# Fitting a nanobody to a ParE-like toxin

An aspartate stands out on one helix of this target, an acidic side chain among leucines, lysines and a phenylalanine. The target is a ParE-like toxin from a type II ParDE toxin-antitoxin system of Sphingobacterium, possibly just one domain of it, and the binder is a 112-residue nanobody. Every structure and binding outcome here is computed, and none is measured.

Target sequence: MAYTLKLLKRAEDELHHSCEWYDSQKRGLARQFLKELDLQFKFIVKNPELYQIQGQGNLRFSPLKKFPFVVIYWFDEGMKIIYVVSIFHTSREPII

Starting nanobody: EVQLVESGGGLVQAGGSLRLSCVASGITFSSFIRAWYRQPPGNERDWVATILAGGTIDADSVKGRFTVSRDNAKNTLYLQMNSLEPEDTATYYCWDGQHDIWGQGTLVTVSS

Predicted complex (target, then binder):
């Protein structure tokens, strides 16, 4: 049975802010971001164990290729559910 | 072959409501991300709202007024638009993240 993917509230909020930001910067940029995110979700669903655990709570980090974001998730093998806890911007605090 | 077909557009007075539909055909429904965009006359296409595997997000310009939903059994994405304003006048497009494809669009005209 294939895994079901669910976004938790924090990930939804982060995605909302990122889409608004990209839309304000350049037309089509939010769409490109969402397209890459969808492809990454499909890859995670096929291979949820591929990314090494790098955080507490069995969290795994799956970085996007063209955008500075990391999909942070964990999964329940028994329930076949992947929980996306954050879509995290890797350069949130620019070095001034 | 994957196709998206939007419907439900039309003329509506300010303050009114419309529900748009986007039927997907030729897809095994495996896309996690689908979205609504709109193109105001003479302008570029803007993001409106996105549906994900576990939730939805919407642009600040439509926050609290528009609701995106899906019916997976019918391969249909919906956009419920309430409290419509003349600034919402646009051609509305459905977008599928997996295939990066658009429907033909449905025109919504909001008169004052």
């Amino acid at each position: 049975m294939a895994y079901t993917l669910k976004l938790l509230k924090r990930a939804e909020d982060e995605l909302h802010h990122s889409c608004e930001w990209y839309d304000s910067q350049k037309r089509g940029l939010a769409r490109q971001f969402l397209k890459e995110l969808d492809l990454q979700f499909k890859f995670i669903v096929k291979n949820p164990e591929l990314y090494q655990i790098q955080g507490q709570g069995n969290l795994r980090f799956s970085p996007l290729k063209k955008f500075p974001f990391v999909v942070i998730y964990w999964f329940d093998e028994g329930m076949k559910i992947i929980y996306v806890v954050s879509i995290f911007h890797t350069s949130r605090e620019p070095i001034i | 072959e994957v196709q998206l077909v939007e419907s439900g557009g039309g003329l509506v007075q300010a303050g009114g409501s419309l529900r748009l539909s986007c039927v997907a055909s030729g897809i095994t429904f495996s896309s996690f991300i689908r979205a609504w965009y709109r193109q105001p006359p003479g302008n570029e296409r803007d993001w409106v709202a996105t549906i994900l595997a576990g939730g939805t997000i919407d642009a600040d310009s439509v926050k609290g007024r528009f609701t995106v939903s899906r019916d997976n059994a019918k391969n249909t994405l919906y956009l419920q638009m309430n409290s419509l304003e003349p600034e919402d006048t646009a051609t509305y497009y459905c977008w599928d993240g997996q295939h990066d494809i658009w429907g033909q669009g449905t025109l919504v005209t909001v008169s004052s």

Numbering is sequential along each chain and follows no antibody scheme. Every replacement is made in the binder, and each design is compared with the incumbent, the best design so far.

## 1. Positions 33, 53 and 55

What verdict would you give isoleucine 33 to tyrosine, alanine 53 to leucine and glycine 55 to arginine?

Unfavourable; predicted binding goes down. In the starting binder, Ile33 of CDR1 rests against target Leu34, Leu37, Asp38 and Phe41, and its backbone hydrogen-bonds to Asp38. In CDR2, Ala53 meets target Leu5 and Gly55 grazes Glu12. All the new side chains are larger, so crowding is plausible, but the complex cannot be modelled reliably and no single replacement can be blamed.

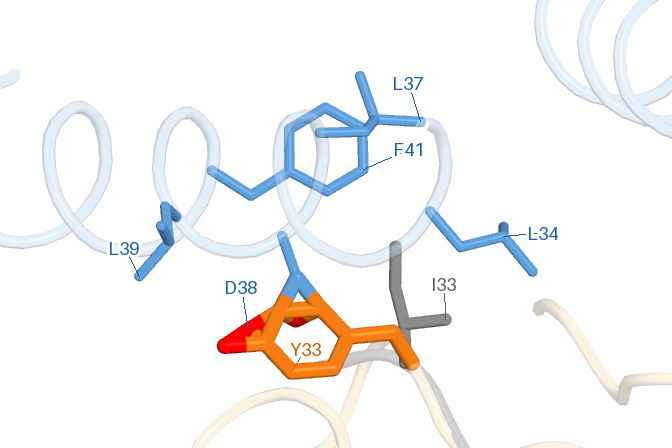
Isoleucine 33 to tyrosine, with the old side chain gray, the new one orange and target Leu34, Leu37, Asp38, Leu39 and Phe41 blue. In every panel, a dashed line is a polar contact in that particular model; a bond that most other predictions lack is treated as absent in the text.

## 2. Positions 57, 58 and 100

Is binding gained or reduced with isoleucine 57 to asparagine, aspartate 58 to glutamate and aspartate 100 to leucine?

Reduced, by prediction. The binder's Ile57 in CDR2 lies along target Glu12, Leu15, His16 and Cys19, while the backbone of Asp58 hydrogen-bonds to His16. Asp100 in CDR3 forms salt bridges with target Arg31 and Lys35. The new design has no dependable placement. Making a hydrophobic contact polar and removing a paired charge could each be costly.

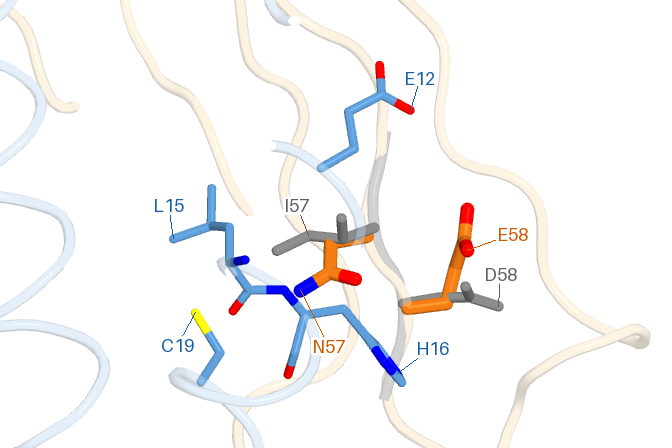
Isoleucine 57 to asparagine and aspartate 58 to glutamate, laid onto the earlier pose beside target Glu12, Leu15, His16 and Cys19.

## 3. Positions 57 and 100

Should I expect isoleucine 57 to glutamine and aspartate 100 to glutamine to boost binding?

No, expect a decline. Glutamine is polar but neutral, so it offers neither isoleucine's hydrophobic surface for target Leu15 nor aspartate's charge for Arg31 and Lys35. Either loss may matter, though the modelled complex is too uncertain to show what replaces those contacts.

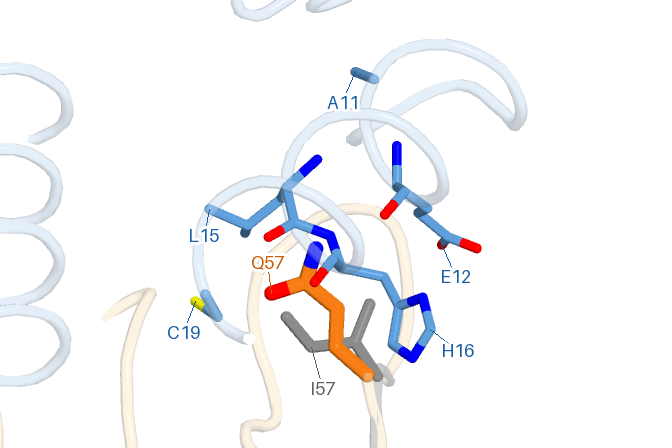
Isoleucine 57 to glutamine, laid onto the earlier pose beside target Ala11, Glu12, Leu15, His16 and Cys19.

## 4. Position 31

Does serine 31 to asparagine hurt or help binding?

It hurts, according to the prediction. The binder's Ser31 in CDR1 only brushes target Asp38, and the asparagine design yields no trustworthy complex. So faint a contact does not explain the decline.

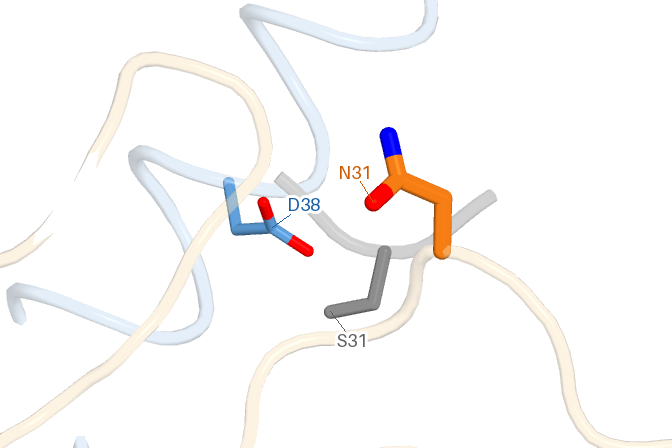
Serine 31 to asparagine beside target Asp38.

## 5. Positions 33, 50 and 54

What is your verdict on isoleucine 33 to alanine, threonine 50 to phenylalanine and glycine 54 to tryptophan?

Unfavourable; computed binding falls. Alanine removes most of the side chain that faces target Leu34, Leu37 and Phe41. Large rings arrive in CDR2, where Thr50 meets target Leu34 and Gly54 skims Leu5, Lys6, Leu7 and Glu12. Lost packing and added bulk are both possible causes, but the placement is unreliable and their effects cannot be separated.

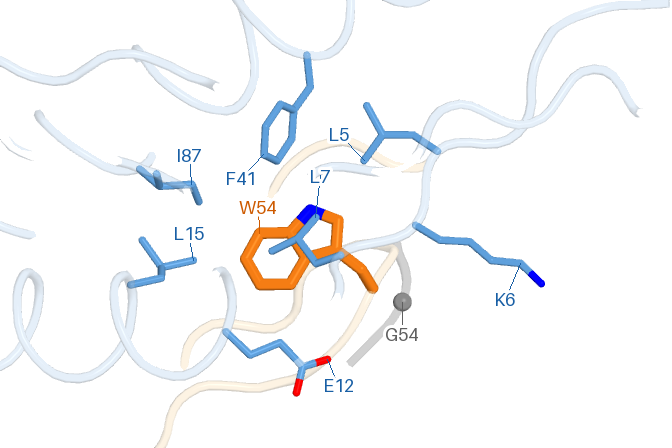
Glycine 54 to tryptophan, laid onto the earlier pose near target Leu5, Lys6, Leu7, Glu12, Leu15, Phe41 and Ile87.

## 6. Position 57

Is binding gained or reduced with isoleucine 57 to leucine?

The prediction is that it is reduced. Leucine matches isoleucine in size and hydrophobicity, yet this design finds no convincing fit. Isoleucine branches right beside the backbone and leucine one carbon farther out, which suggests that shape matters against target Leu15, His16 and Cys19.

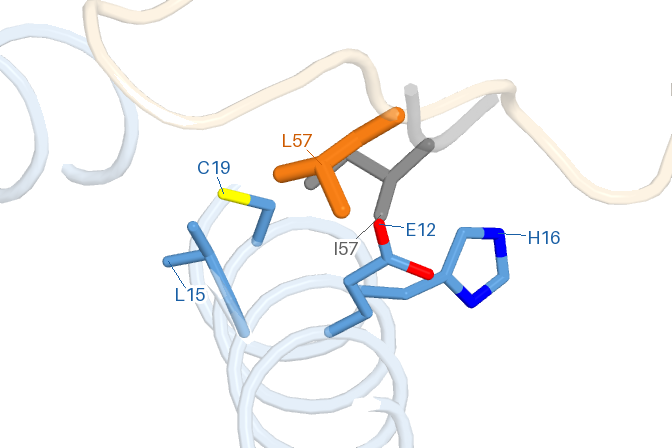
Isoleucine 57 to leucine beside target Glu12, Leu15, His16 and Cys19.

## 7. Position 57

Should I expect a boost from isoleucine 57 to tyrosine?

No, a decline is predicted. Tyrosine puts a broad ring where a compact, branched side chain meets the target helix from Glu12 to Cys19. The ring may suit that surface poorly, although the model is too doubtful to reveal its contacts.

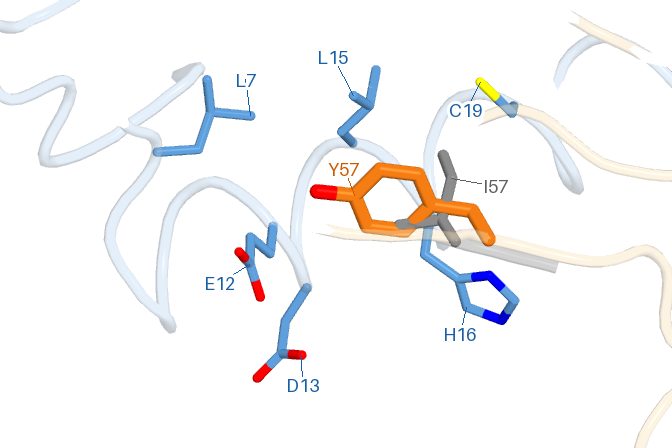
Isoleucine 57 to tyrosine near target Leu7, Glu12, Asp13, Leu15, His16 and Cys19.

## 8. Position 97

Does glycine 97 to tyrosine hurt or help?

It hurts predicted binding. The binder's Gly97 in CDR3 makes only glancing contact with target Lys35 and Asp38. With tyrosine, no credible arrangement emerges, perhaps because so large a ring has too little room between the loop and the helix.

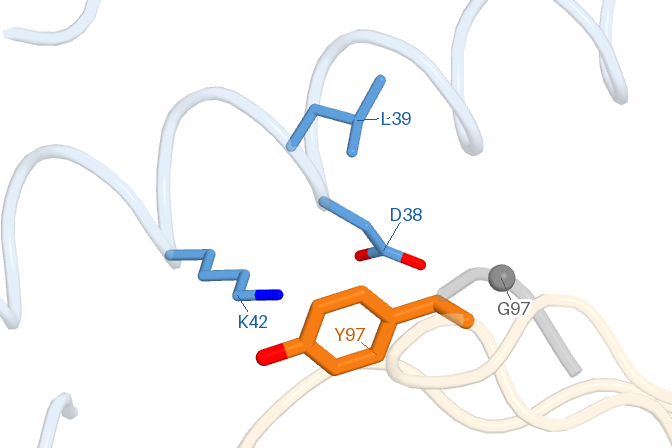
Glycine 97 to tyrosine near target Asp38, Leu39 and Lys42.

## 9. Position 100

What verdict would you give aspartate 100 to asparagine?

Unfavourable; modelled binding goes down. Asparagine keeps nearly the same shape but lacks the charge that pairs with target Arg31 and Lys35. The resulting complex is uncertain, but this lone replacement suggests that the negative charge itself is useful.

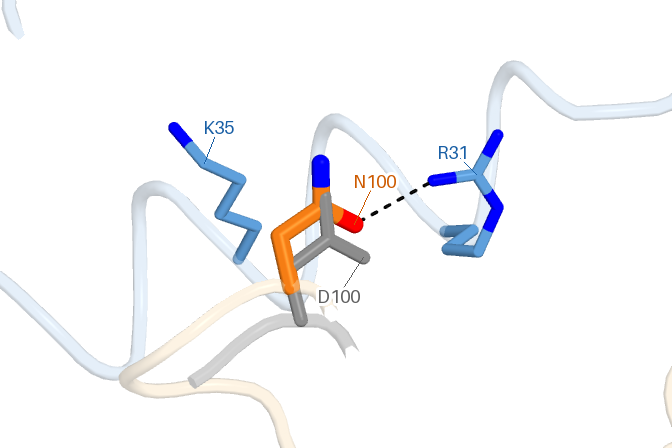
Aspartate 100 to asparagine beside target Arg31 and Lys35.

## 10. Position 98

Is binding gained or reduced with glutamine 98 to serine?

Gained, by prediction. The binder's Gln98 in CDR3 leans on target Lys42 and hydrogen-bonds to Asp38 through its backbone. Ser98 hydrogen-bonds to both Asp38 and Lys42. A shorter side chain may settle more easily beside this charged pair, so the gain need not come from the bonds themselves. This design becomes the incumbent.

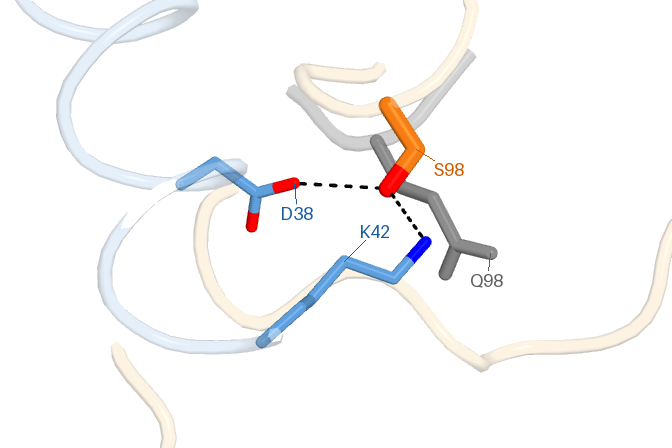
Glutamine 98 to serine beside target Asp38 and Lys42.

## 11. Positions 30, 31 and 98

Should I expect serine 30 to asparagine, serine 31 to leucine and serine 98 to threonine to boost binding?

No, expect a steep decline. The binder's Ser30 and Ser31 lie just within reach of target Lys42 and Asp38 respectively, and Ser98 hydrogen-bonds to both. Each replacement adds bulk around the same pair, which may crowd it. The new complex is unreliable and singles out no cause, so the incumbent keeps its serines.

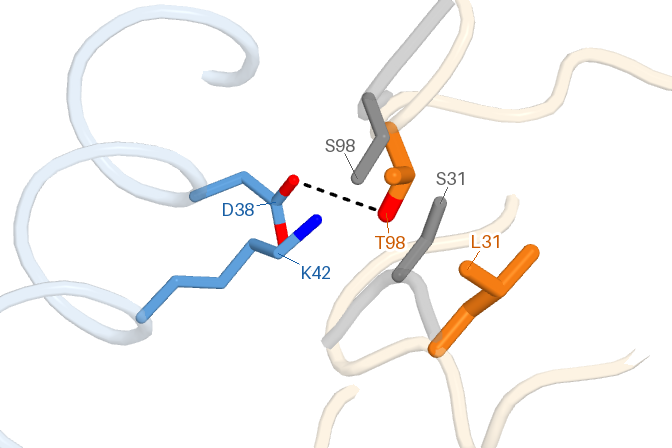
Serine 98 to threonine and serine 31 to leucine beside target Asp38 and Lys42.

## 12. Positions 55 and 100

Do glycine 55 to phenylalanine and aspartate 100 to glycine hurt or help?

Together they hurt predicted binding badly, leaving no dependable placement. Phenylalanine brings a hydrophobic ring to a spot near acidic target Glu12, while glycine discards the side chain that pairs with Arg31 and Lys35. The lost charge is a suspect, given design 9, but the ring may contribute too.

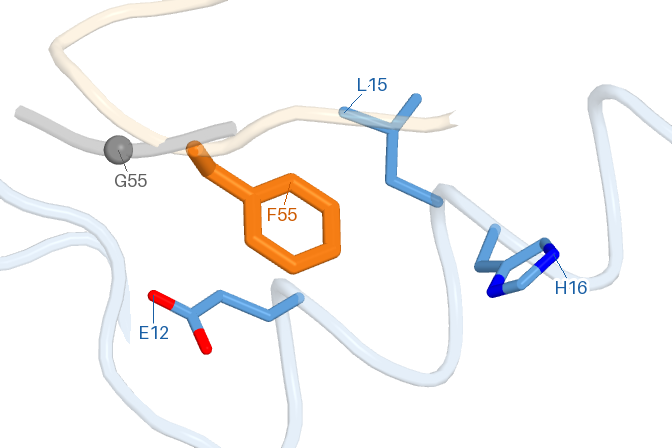
Glycine 55 to phenylalanine near target Glu12, Leu15 and His16.

## 13. Position 52

What is your verdict on leucine 52 to valine?

Strongly favourable; predicted binding rises by a large margin. The binder's Leu52 in CDR2 contacts target Leu7 and Leu15. Val52 keeps those contacts and adds Phe41, despite being smaller. A shorter hydrophobic side chain may let the loop sit more snugly where the target's strand and helices meet. The new incumbent carries Val52 and Ser98.

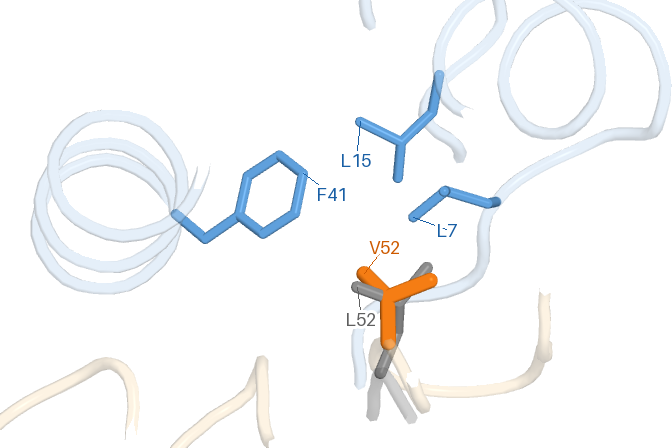
Leucine 52 to valine beside target Leu7, Leu15 and Phe41.

## 14. Positions 58 and 97

Is binding gained or reduced with aspartate 58 to alanine and glycine 97 to alanine?

A gain is predicted. The binder's Ala58 keeps the hydrogen bond to target His16, which needs only the backbone. Ala97 presses against target Asp38 where glycine hardly reaches, although neighbouring Ser98 loses a backbone hydrogen bond to Asp38. A methyl group may fill a space too small for tyrosine, but either replacement could account for the gain. Both join the incumbent.

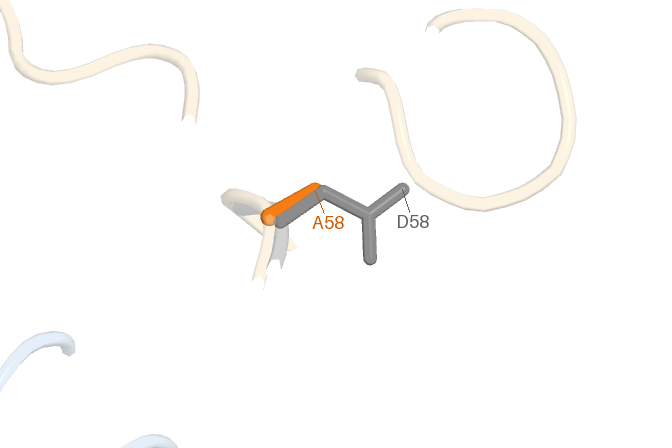
Aspartate 58 to alanine, with no target residue close enough to be drawn.

## 15. Position 57

Should I expect isoleucine 57 to valine to boost binding?

No, expect little change. The binder's Val57 keeps target Leu15 and His16 and trades Cys19 for Glu12, while Ile33 regains contact with Phe41. Valine branches beside the backbone as isoleucine does, which may be why it is tolerated where leucine and tyrosine fare worse. The incumbent retains Ile57.

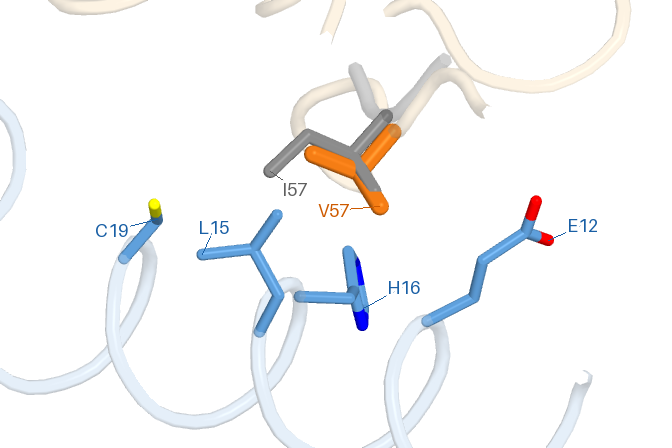
Isoleucine 57 to valine beside target Glu12, Leu15, His16 and Cys19.

## 16. Position 95

Does tryptophan 95 to lysine hurt or help?

It hurts in the prediction. The binder's Trp95 in CDR3 spreads across target Arg31, Leu34 and Lys35, whereas lysine reaches only Arg31 and brings a like charge. Elsewhere, Val52 loses target Phe41, Ile57 loses Cys19 and Ser98 loses its hydrogen bond to Asp38. New contacts from Ile33 to Phe41 and from Trp47 to Asp23 apparently fail to make up for the missing ring.

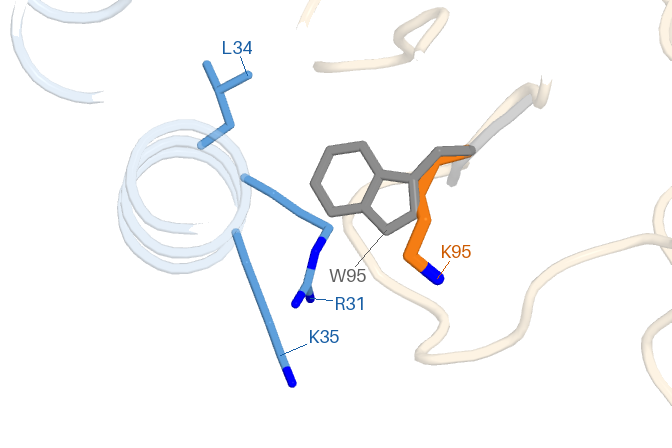
Tryptophan 95 to lysine beside target Arg31, Leu34 and Lys35.

## 17. Position 98

What verdict would you give serine 98 to alanine?

Neutral; predicted binding is about flat. Alanine gives up serine's hydrogen bonds to target Asp38 and Lys42 and makes only faint contact with them. Since this costs so little, serine's advantage over glutamine probably owes more to its small size than to its hydroxyl. Ser98 stays in the incumbent.

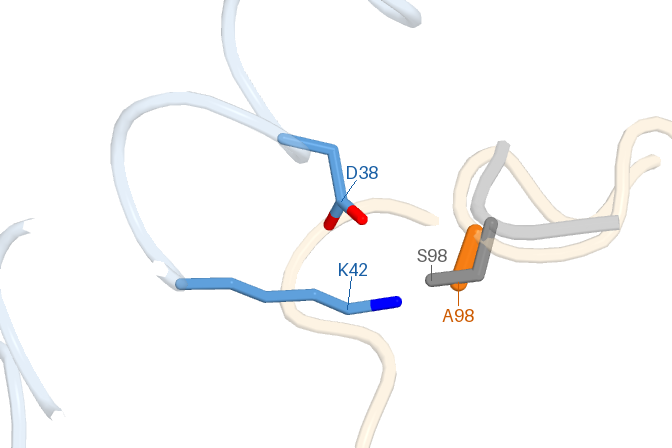
Serine 98 to alanine beside target Asp38 and Lys42.

## 18. Position 95

Is binding gained or reduced with tryptophan 95 to methionine?

Reduced, as modelled. Methionine keeps target Arg31 but loses Leu34 and Lys35. The binder's Thr50 also loses Leu34 and Ile57 loses Cys19, while Ile33 picks up Phe41 and Trp47 picks up His16 and a backbone hydrogen bond to Asp23. Uncharged methionine falls short as lysine does, so the likely common cause is the loss of tryptophan's broad surface.

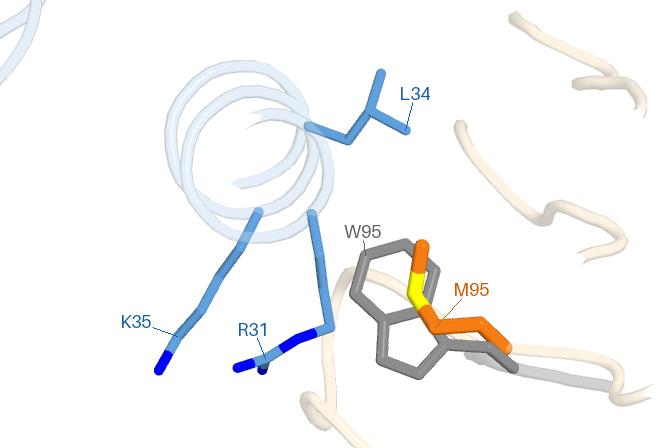
Tryptophan 95 to methionine beside target Arg31, Leu34 and Lys35.

## 19. Positions 32, 50 and 55

Should I expect a boost from phenylalanine 32 to leucine, threonine 50 to leucine and glycine 55 to serine?

Yes, a boost is predicted. In CDR1, Leu32 keeps target Phe41, Lys42 and the backbone hydrogen bond to Asp38, but gives up Leu5 and Val45. Leu50 meets target Leu34 as threonine does, with a more hydrophobic side chain. Ser55 goes beyond glycine's faint touch, resting on target Leu7 and Glu12 and hydrogen-bonding to Glu12. Elsewhere, the binder's Asp46 gains contact with Arg27 and Ile57 loses Cys19. The replacements share the credit, and all enter the incumbent.

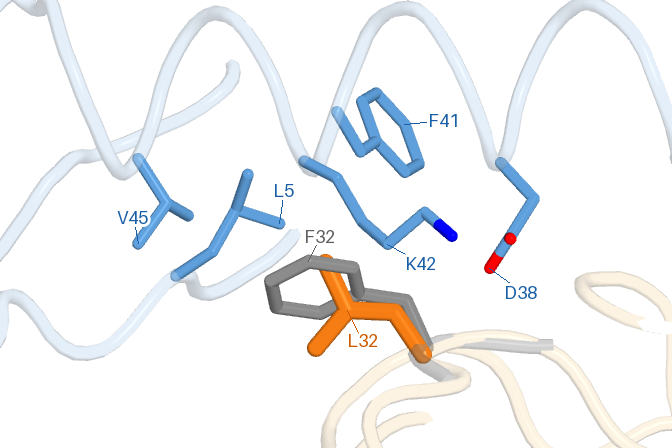
Phenylalanine 32 to leucine near target Leu5, Asp38, Phe41, Lys42 and Val45.

## What the target wants

Design 19 is the best overall, with a confidently modelled interface and predicted binding far better than at the start. It carries the replacements Leu32, Leu50, Val52, Ser55, Ala58, Ala97 and Ser98.

Final nanobody: EVQLVESGGGLVQAGGSLRLSCVASGITFSSLIRAWYRQPPGNERDWVALIVAGSTIAADSVKGRFTVSRDNAKNTLYLQMNSLEPEDTATYYCWDASHDIWGQGTLVTVSS

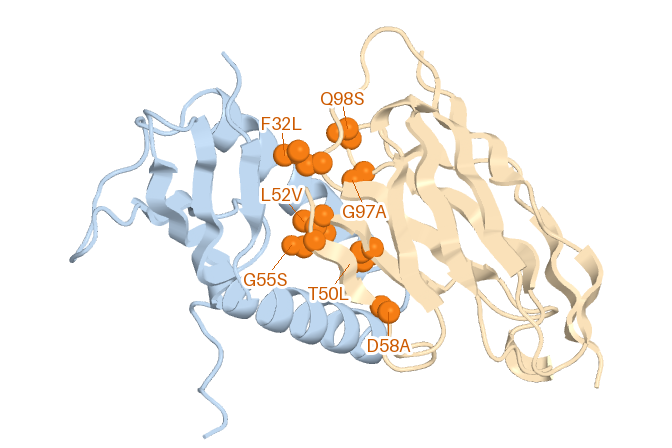
The final complex, with the target pale blue, the binder pale orange and the side chains that differ from the start as orange spheres.

The predictions favour compact hydrophobic side chains over the target's nonpolar surface. The binder's Val52, facing target Leu7, Leu15 and Phe41, gives the clearest gain from a single replacement. Position 57 suits isoleucine or valine against Leu15 and His16. Leu32, Ile33 and Leu50 cover Phe41, Leu37 and Leu34, though none is tested alone.

Around target Arg31 and Lys35, the predictions favour the broad ring of Trp95 and the negative charge of Asp100. Target Asp38 takes backbone hydrogen bonds from binder positions 32 and 33, and suits small neighbours: serine or alanine at 98 and, less certainly, alanine at 97. Ser55 offers a small polar partner for target Glu12. The binder's framework contributes as well, with Trp47 and Asp60 against the helix bearing His16 and Glu20, and Asp46 paired with Arg27, but these positions are never varied.

The predictions argue against neutralising position 100, putting a slender chain at 95, placing leucine or tyrosine at 57, and introducing asparagine at 31 or tyrosine at 97. Large side chains at 53, 54 and 55 appear only in combinations predicted to bind worse, so the case against each is weaker.